The target is a DUF3293 domain-containing protein from Bowmanella denitrificans, possibly a single domain of it: MSNSEQQQTTSRLWQLYQNTIFVLSERPVEAEQRCIITACNPGGSVLSKSENTLLQGQLAGRLNRQGFRCSELIGAGADLKHQEPSYLIACNKLQGLELARHFKQNALYWLDGEQVWLLPAMLEGYNAVALGNFRARCRGCEQPLVTN

The starting binder is a 68-residue minibinder: STLKELAKLYDKGEVDLPTLNEYMEQNYDIKQSIKKNGKGSPETQKLIKNVKKTQPQPIINILEKEIQ

Co-folded model of the target and the binder:
Amino acid sequence: MSNSEQQQTTSRLWQLYQNTIFVLSERPVEAEQRCIITACNPGGSVLSKSENTLLQGQLAGRLNRQGFRCSELIGAGADLKHQEPSYLIACNKLQGLELARHFKQNALYWLDGEQVWLLPAMLEGYNAVALGNFRARCRGCEQPLVTN
Amino acid sequence: STLKELAKLYDKGEVDLPTLNEYMEQNYDIKQSIKKNGKGSPETQKLIKNVKKTQPQPIINILEKEIQ
Repeated sequence: MSNSEQQQTTSRLWQLYQNTIFVLSERPVEAEQRCIITACNPGGSVLSKSENTLLQGQLAGRLNRQGFRCSELIGAGADLKHQEPSYLIACNKLQGLELARHFKQNALYWLDGEQVWLLPAMLEGYNAVALGNFRARCRGCEQPLVTN
Repeated sequence: STLKELAKLYDKGEVDLPTLNEYMEQNYDIKQSIKKNGKGSPETQKLIKNVKKTQPQPIINILEKEIQ
């Protein structure tokens, strides 16, 4: 893949990340700072459901071992076609960056109170983007969405 | 890759998810110890021995193939 094609793909992913909504299946954990992180599809790759199940399990195990308070949610594109199980984690920005980079994620969301920021993790050449209010991006759901 | 091989064990029902998750954490620690201390170090060998004591044979086979 050429540099131009790679840059177009990455730029498209970065735009998609800015339009993410958060589908809630439980009460979100409360903290002064939080991060939203998935271990699925590192680097924007498309892995099998079983591979992503194992990666998410590794993230969950690490969160538990390190004593992070967290709750689950689904990070979804505005059209709900792209959906990834994610954790909302009570942690500061640096801790979130370390976790996201450990799982080779392109980006993560950092919440400073209710303000959402899109942060690059493994991506280079991108700056943090303010995405507005967390609750404005949330959708309530008592049942998990069917994903593909 | 190791992830693909572990996913196959999961898909076939040969190893359950909690066991696979535990191994993935152990495998990460082994890889970090190899980088920091070396494959033959007492620290790394202790981690490898613990996998062999606590994990089923299909996982042990994957580990041994990976660290060759």

The site is a largely helical stretch of the target, running from polar Ser50, Glu51 and Thr53 through hydrophobic Leu54 and Leu55 to Gly57, Gln58 and beyond. The binder meets it with its first two helices, and every swap is made in the binder. All structures and binding outcomes here are model predictions, which experiments might not bear out.

## Round 1: positions 10, 21, 24 and 42

The swaps are p.Tyr10Leu + p.Asn21Gln + p.Met24Gln + p.Pro42Ala. Binder Tyr10 rests on target Ser50 and Thr53, Asn21 on target Gly57, and Met24 on target Leu54, Leu55 and Gln58; Pro42 has no lasting contact. I'd call this set a predicted winner, and it becomes the running best.

Binder Leu10 keeps only target Ser50, Gln21 and Ala42 make no lasting contact, and Tyr28 moves from target His102 to Arg65. Binder Gln24 lies against target Leu54 and hydrogen-bonds to its backbone. That bond may help, but no swap can be credited alone.

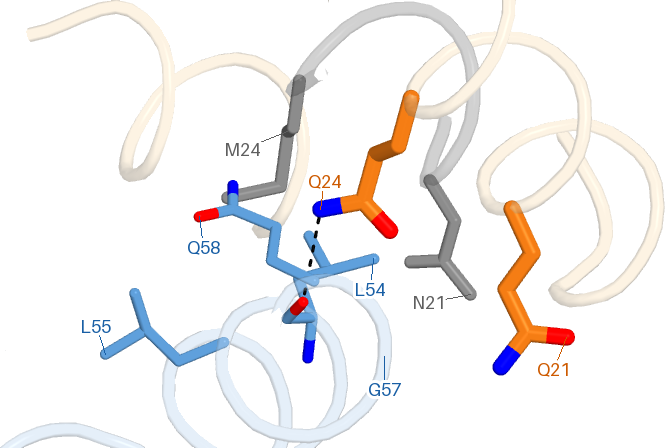
Swaps p.Met24Gln and p.Asn21Gln beside target Leu54, Leu55, Gly57 and Gln58, with old side chains gray, new ones orange and target residues blue. These views use one predicted model apiece and draw its polar contacts as dashes; the text follows the consensus of the predictions, so the two can differ.

## Round 2: positions 3, 4, 10 and 25

Next comes p.Leu3His + p.Lys4Pro + p.Leu10Ser + p.Glu25Val. Binder Leu3 touches target Glu51, Leu54 and Leu55, and Leu10 touches target Ser50; Lys4 and Glu25 form salt bridges with target Glu51 and Arg65, respectively. Once these swaps are introduced, the predicted interaction weakens sharply.

No reliable placement emerges. Lost charges, lost hydrophobic surface and a proline in a helix could all contribute.

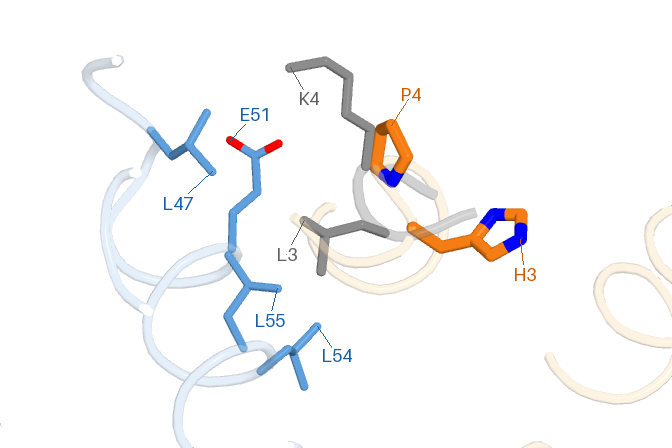
Swaps p.Leu3His and p.Lys4Pro, overlaid on the earlier pose near target Leu47, Glu51, Leu54 and Leu55.

## Round 3: position 24

Swap p.Gln24Trp replaces the amide bonded to the backbone of target Leu54. Modelling suggests much poorer binding.

The indole lies against target Leu54 and Gln58 without that hydrogen bond, so extra bulk seems a poor substitute.

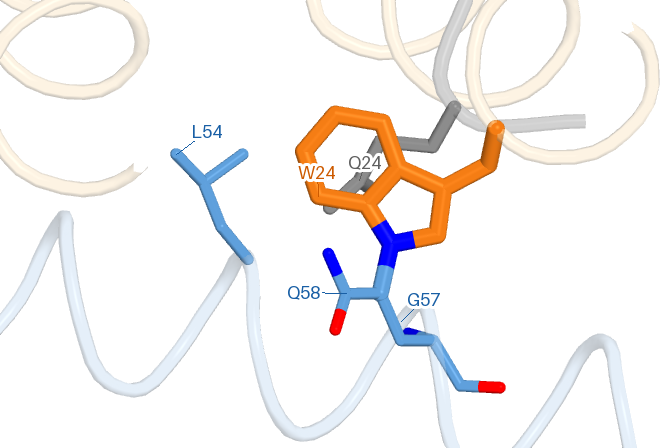
Swap p.Gln24Trp with target Leu54, Gly57 and Gln58.

## Round 4: positions 6, 24, 37 and 39

In p.Leu6Ile + p.Gln24Met + p.Asn37Lys + p.Lys39Asn, the outgoing Leu6 grazes target Leu54, Gln24 bonds to its backbone, and the other two have no lasting contact. The computed outcome, against the running best, is a large loss.

Binder Ile6 and Met24 both press on target Leu54, and Met24 also meets target Gln58. However, the backbone bond disappears and binder Tyr28 leaves target Arg65; either loss may matter.

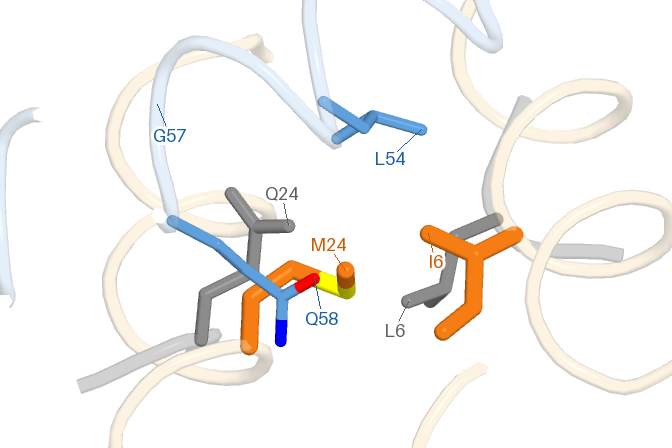
Swaps p.Gln24Met and p.Leu6Ile with target Leu54, Gly57 and Gln58.

## Round 5: position 20

Swap p.Leu20Glu changes a helix 2 residue nestled against target Leu54. I'd call it a heavy loser for predicted binding.

The complex has no dependable pose. Burying a carboxylate against leucine probably costs hydration with no compensating partner.

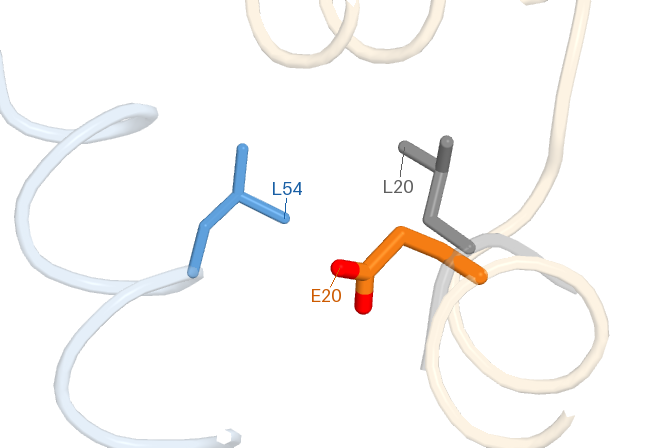
Swap p.Leu20Glu beside target Leu54.

## Round 6: position 25

Swap p.Glu25Arg reverses the charge paired with target Arg65. With it in place, the modelled interaction weakens.

Binder Arg25 holds no lasting contact, plausibly because like charges keep apart.

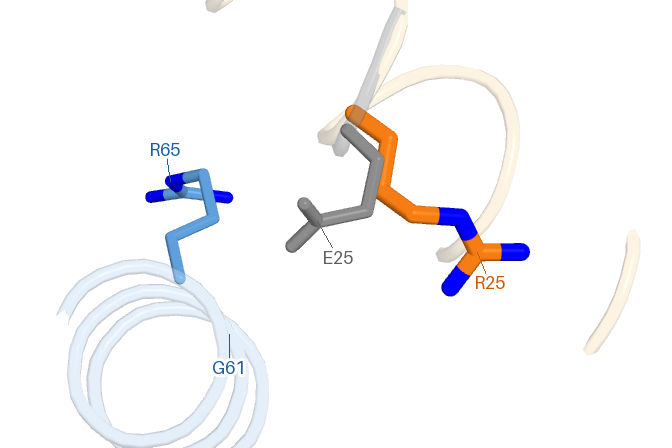
Swap p.Glu25Arg with target Gly61 and Arg65.

## Round 7: position 10

Swap p.Leu10Val shortens the side chain resting on target Ser50. The prediction suggests far poorer binding.

Valine only brushes that serine. Its shorter reach and lower helix propensity may both count.

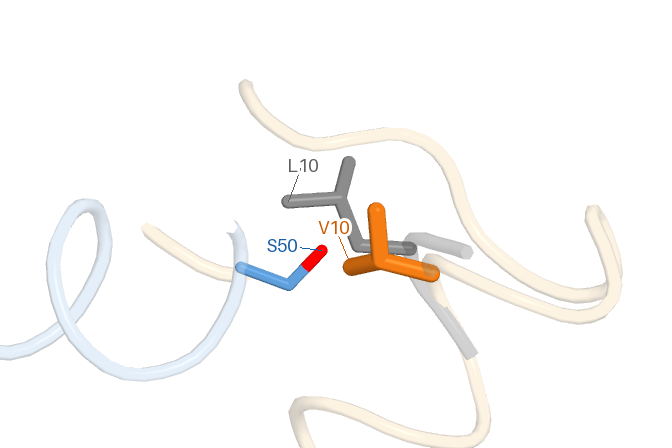
Swap p.Leu10Val beside target Ser50.

## Round 8: position 25

Swap p.Glu25Gln keeps the shape of target Arg65's partner but removes its charge. Relative to the running best, the predicted outcome is a loss.

Binder Gln25 still touches and hydrogen-bonds to that arginine, suggesting that the charge itself is valuable.

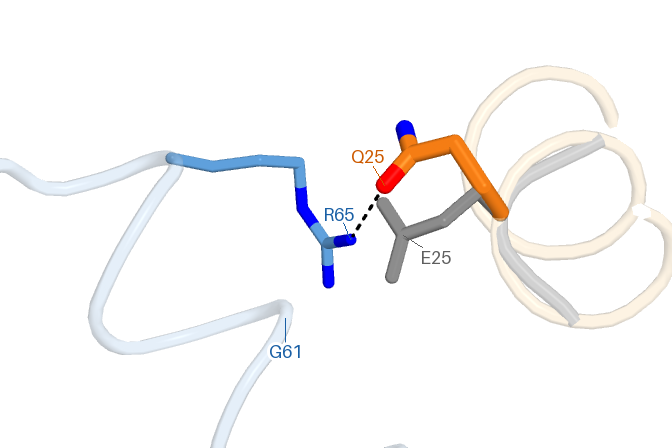
Swap p.Glu25Gln with target Gly61 and Arg65.

## Round 9: position 25

Swap p.Glu25Trp puts an aromatic ring in place of the acid paired with target Arg65. I'd call it a predicted loser by a wide margin.

The ring covers target Gly61, Arg62 and Arg65. Binder Asp29 takes up a salt bridge to target Arg65, while binder Tyr28 loses its contact there. Broader coverage apparently cannot replace the original arrangement.

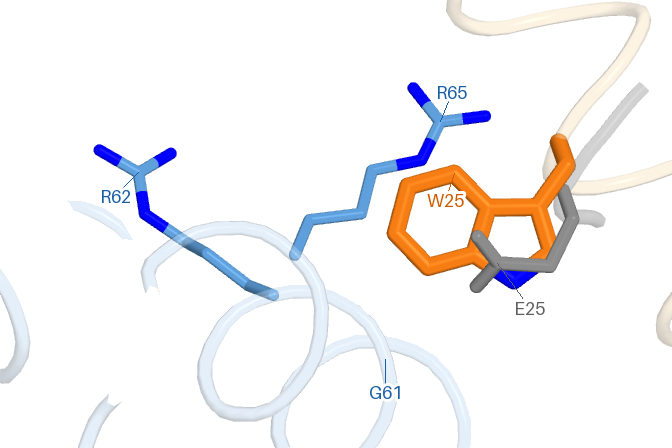
Swap p.Glu25Trp with target Gly61, Arg62 and Arg65.

## Round 10: positions 6, 11, 24 and 61

The set is p.Leu6Ile + p.Asp11Lys + p.Gln24Met + p.Asn61Gln. Binder Leu6 skims target Leu54, Asp11 hydrogen-bonds to target Ser50, Gln24 bonds to the target backbone, and Asn61 has no lasting contact. Once these are introduced, the computed interaction weakens greatly.

The binder's placement becomes uncertain, perhaps because two hydrogen-bonding residues change together.

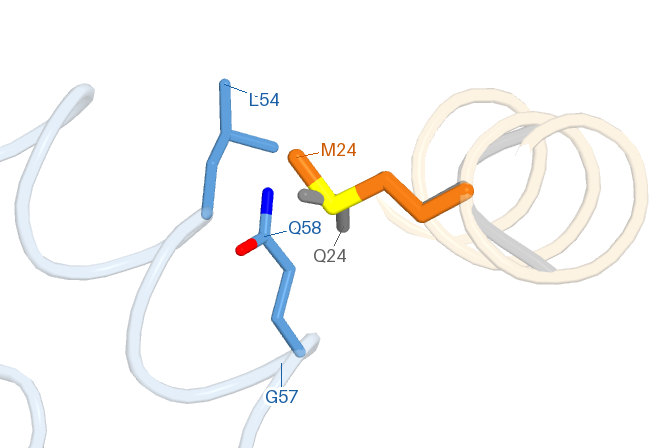
Swap p.Gln24Met, overlaid on the earlier pose near target Leu54, Gly57 and Gln58.

## Round 11: positions 7, 11, 17 and 25

Here the swaps are p.Ala7Glu + p.Asp11Met + p.Leu17Lys + p.Glu25Gln. Binder Ala7 sits against target Ser50 and Glu51, Asp11 bonds to target Ser50, Leu17 touches target Thr53, and Glu25 pairs with target Arg65. Modelling points to much poorer binding.

No trustworthy pose results. Beyond the cost seen in round 8, binder Glu7 might crowd and repel target Glu51.

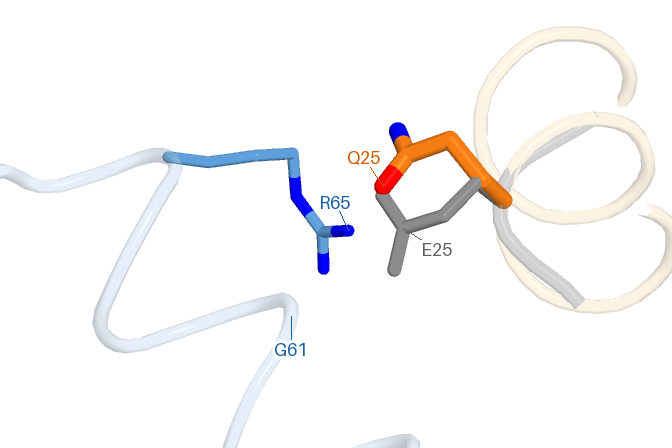
Swap p.Glu25Gln, overlaid on the earlier pose near target Gly61 and Arg65.

## Round 12: positions 3, 17, 20 and 24

The set p.Leu3Val + p.Leu17Asn + p.Leu20Tyr + p.Gln24Tyr replaces three binder residues touching target Leu54, plus the leucine on target Thr53. The predicted outcome against the running best is a steep loss.

The model cannot place the binder reliably. Shrinking two side chains while enlarging two others probably spoils the fit.

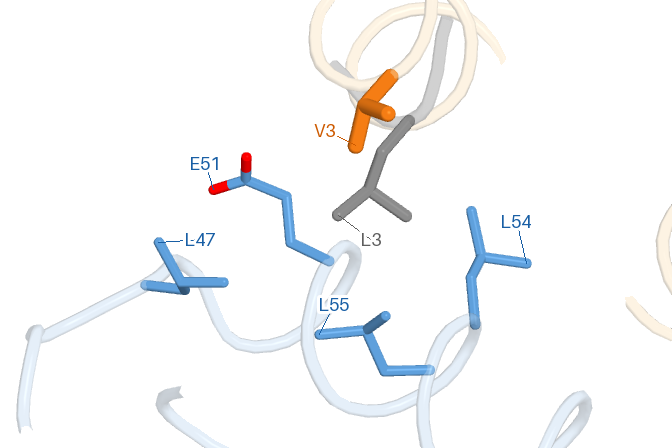
Swap p.Leu3Val, overlaid on the earlier pose near target Leu47, Glu51, Leu54 and Leu55.

## Round 13: positions 4, 21, 24 and 29

In p.Lys4Glu + p.Gln21Asn + p.Gln24Met + p.Asp29Glu, the outgoing Lys4 pairs with target Glu51 and Gln24 bonds to target Leu54; the other two lack lasting contacts. I'd call the combination a major loser for modelled binding.

Binder Glu4 hardly meets target Glu51, Asn21 grazes target Leu54 and Gly57, Met24 rests on target Gln58, and Glu29 stays free. The lost salt bridge and backbone bond are both plausible causes.

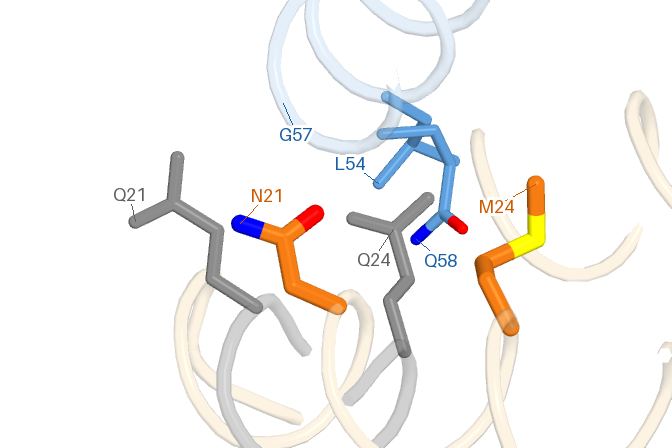
Swaps p.Gln24Met and p.Gln21Asn with target Leu54, Gly57 and Gln58.

## Round 14: position 21

Swap p.Gln21Asn alone restores the starting residue, replacing a glutamine with no lasting target contact. Once it is introduced, the predicted interaction strengthens, and this becomes the running best.

Binder Asn21 only brushes target Gly57, but nearby binder Gln24 now touches and hydrogen-bonds to target Gln58. The shorter amide may give its neighbor room. Round 13's loss thus probably comes from its other swaps.

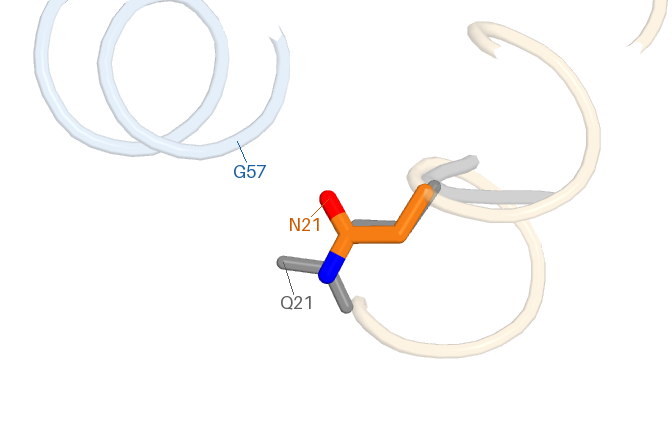
Swap p.Gln21Asn beside target Gly57.

## Round 15: positions 7, 11, 17 and 20

The swaps are p.Ala7Ile + p.Asp11Glu + p.Leu17Lys + p.Leu20Ile. Binder Ala7 meets target Ser50 and Glu51, Asp11 bonds to target Ser50, and the leucines touch target Thr53 and Leu54, respectively. The computation suggests far poorer binding.

No convincing pose is found. Crowding at binder position 7 or charge at 17 could be responsible, but neither is isolated.

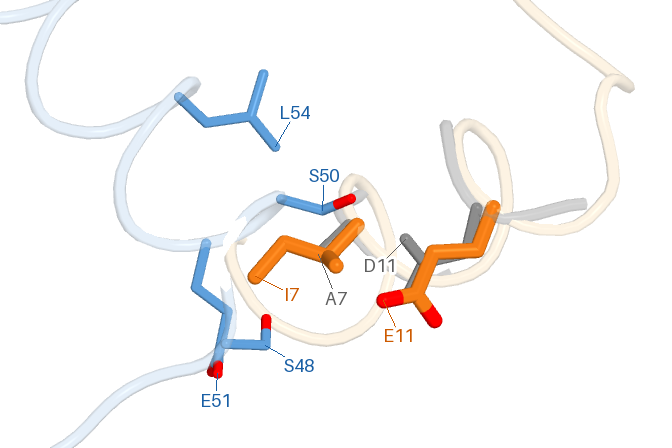
Swaps p.Ala7Ile and p.Asp11Glu, overlaid on the earlier pose near target Ser48, Ser50, Glu51 and Leu54.

## Round 16: position 20

Swap p.Leu20Trp enlarges the hydrophobic side chain facing target Leu54. Compared with the running best, the expected binding outcome is a large loss.

Again the placement is unreliable. Taken with round 5, this suggests that the position demands the right size as well as hydrophobicity.

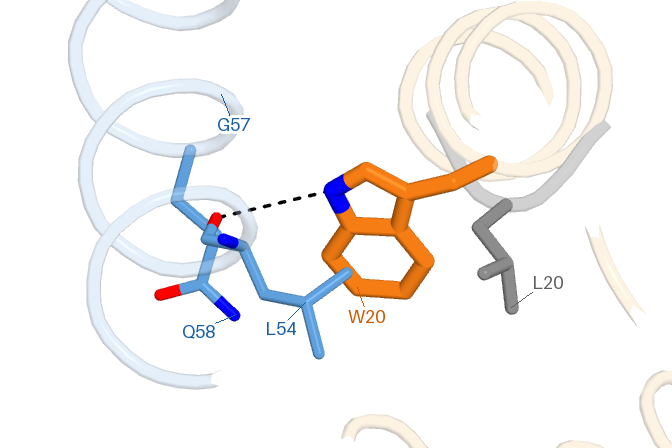
Swap p.Leu20Trp with target Leu54, Gly57 and Gln58.

## Round 17: position 6

Swap p.Leu6Ile moves the branch point of a side chain that grazes target Leu54. I'd call it a loser for predicted binding.

Isoleucine touches that leucine more fully, so the contacts do not explain the result. Its lower helix propensity might.

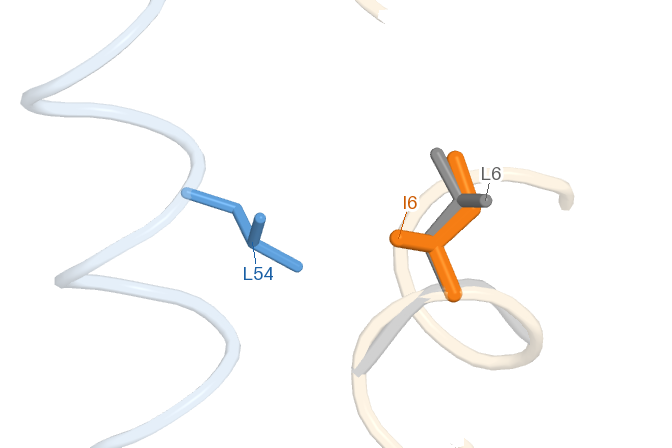
Swap p.Leu6Ile beside target Leu54.

## What the target wants

The best design overall comes from round 14 and carries p.Tyr10Leu + p.Met24Gln + p.Pro42Ala relative to the start. It has a confidently modelled interface and is predicted to bind far better than the starting binder.

Its sequence is: STLKELAKLLDKGEVDLPTLNEYQEQNYDIKQSIKKNGKGSAETQKLIKNVKKTQPQPIINILEKEIQ

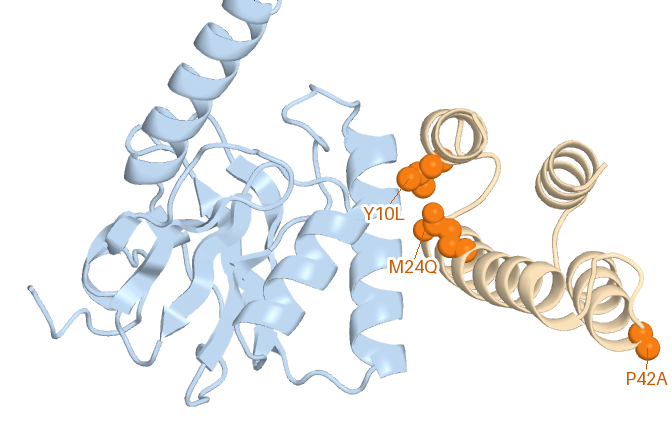
The whole final complex, with the target pale blue, the binder pale orange and side chains that differ from the start as orange spheres.

The predictions favor a close aliphatic fit around target Leu54, supplied by binder Leu3 and Leu20. Near target Ser50, Glu51 and Thr53, the favored design has small Ala7, hydrogen-bonding Asp11, and leucines at 10 and 17. Binder positions 3, 7, 11 and 17 change only in groups, so their individual needs are less certain. The same holds for binder Lys4, whose salt bridge is not among the final contacts.

Further along, the predictions favor binder Gln24, bonded to the backbone of target Leu54 and to target Gln58, with the short Asn21 nearby. Target Arg65 is best met by negatively charged binder Glu25, with Tyr28 alongside.

On the binder, the predictions argue against charge or great bulk at 20, tryptophan at 24, neutral or positive replacements at 25, valine at 10 and isoleucine at 6. Methionine at 24 appears only in less favored designs, though it is never tested alone. Added contact is not enough by itself: shape and polar pairing seem to matter more.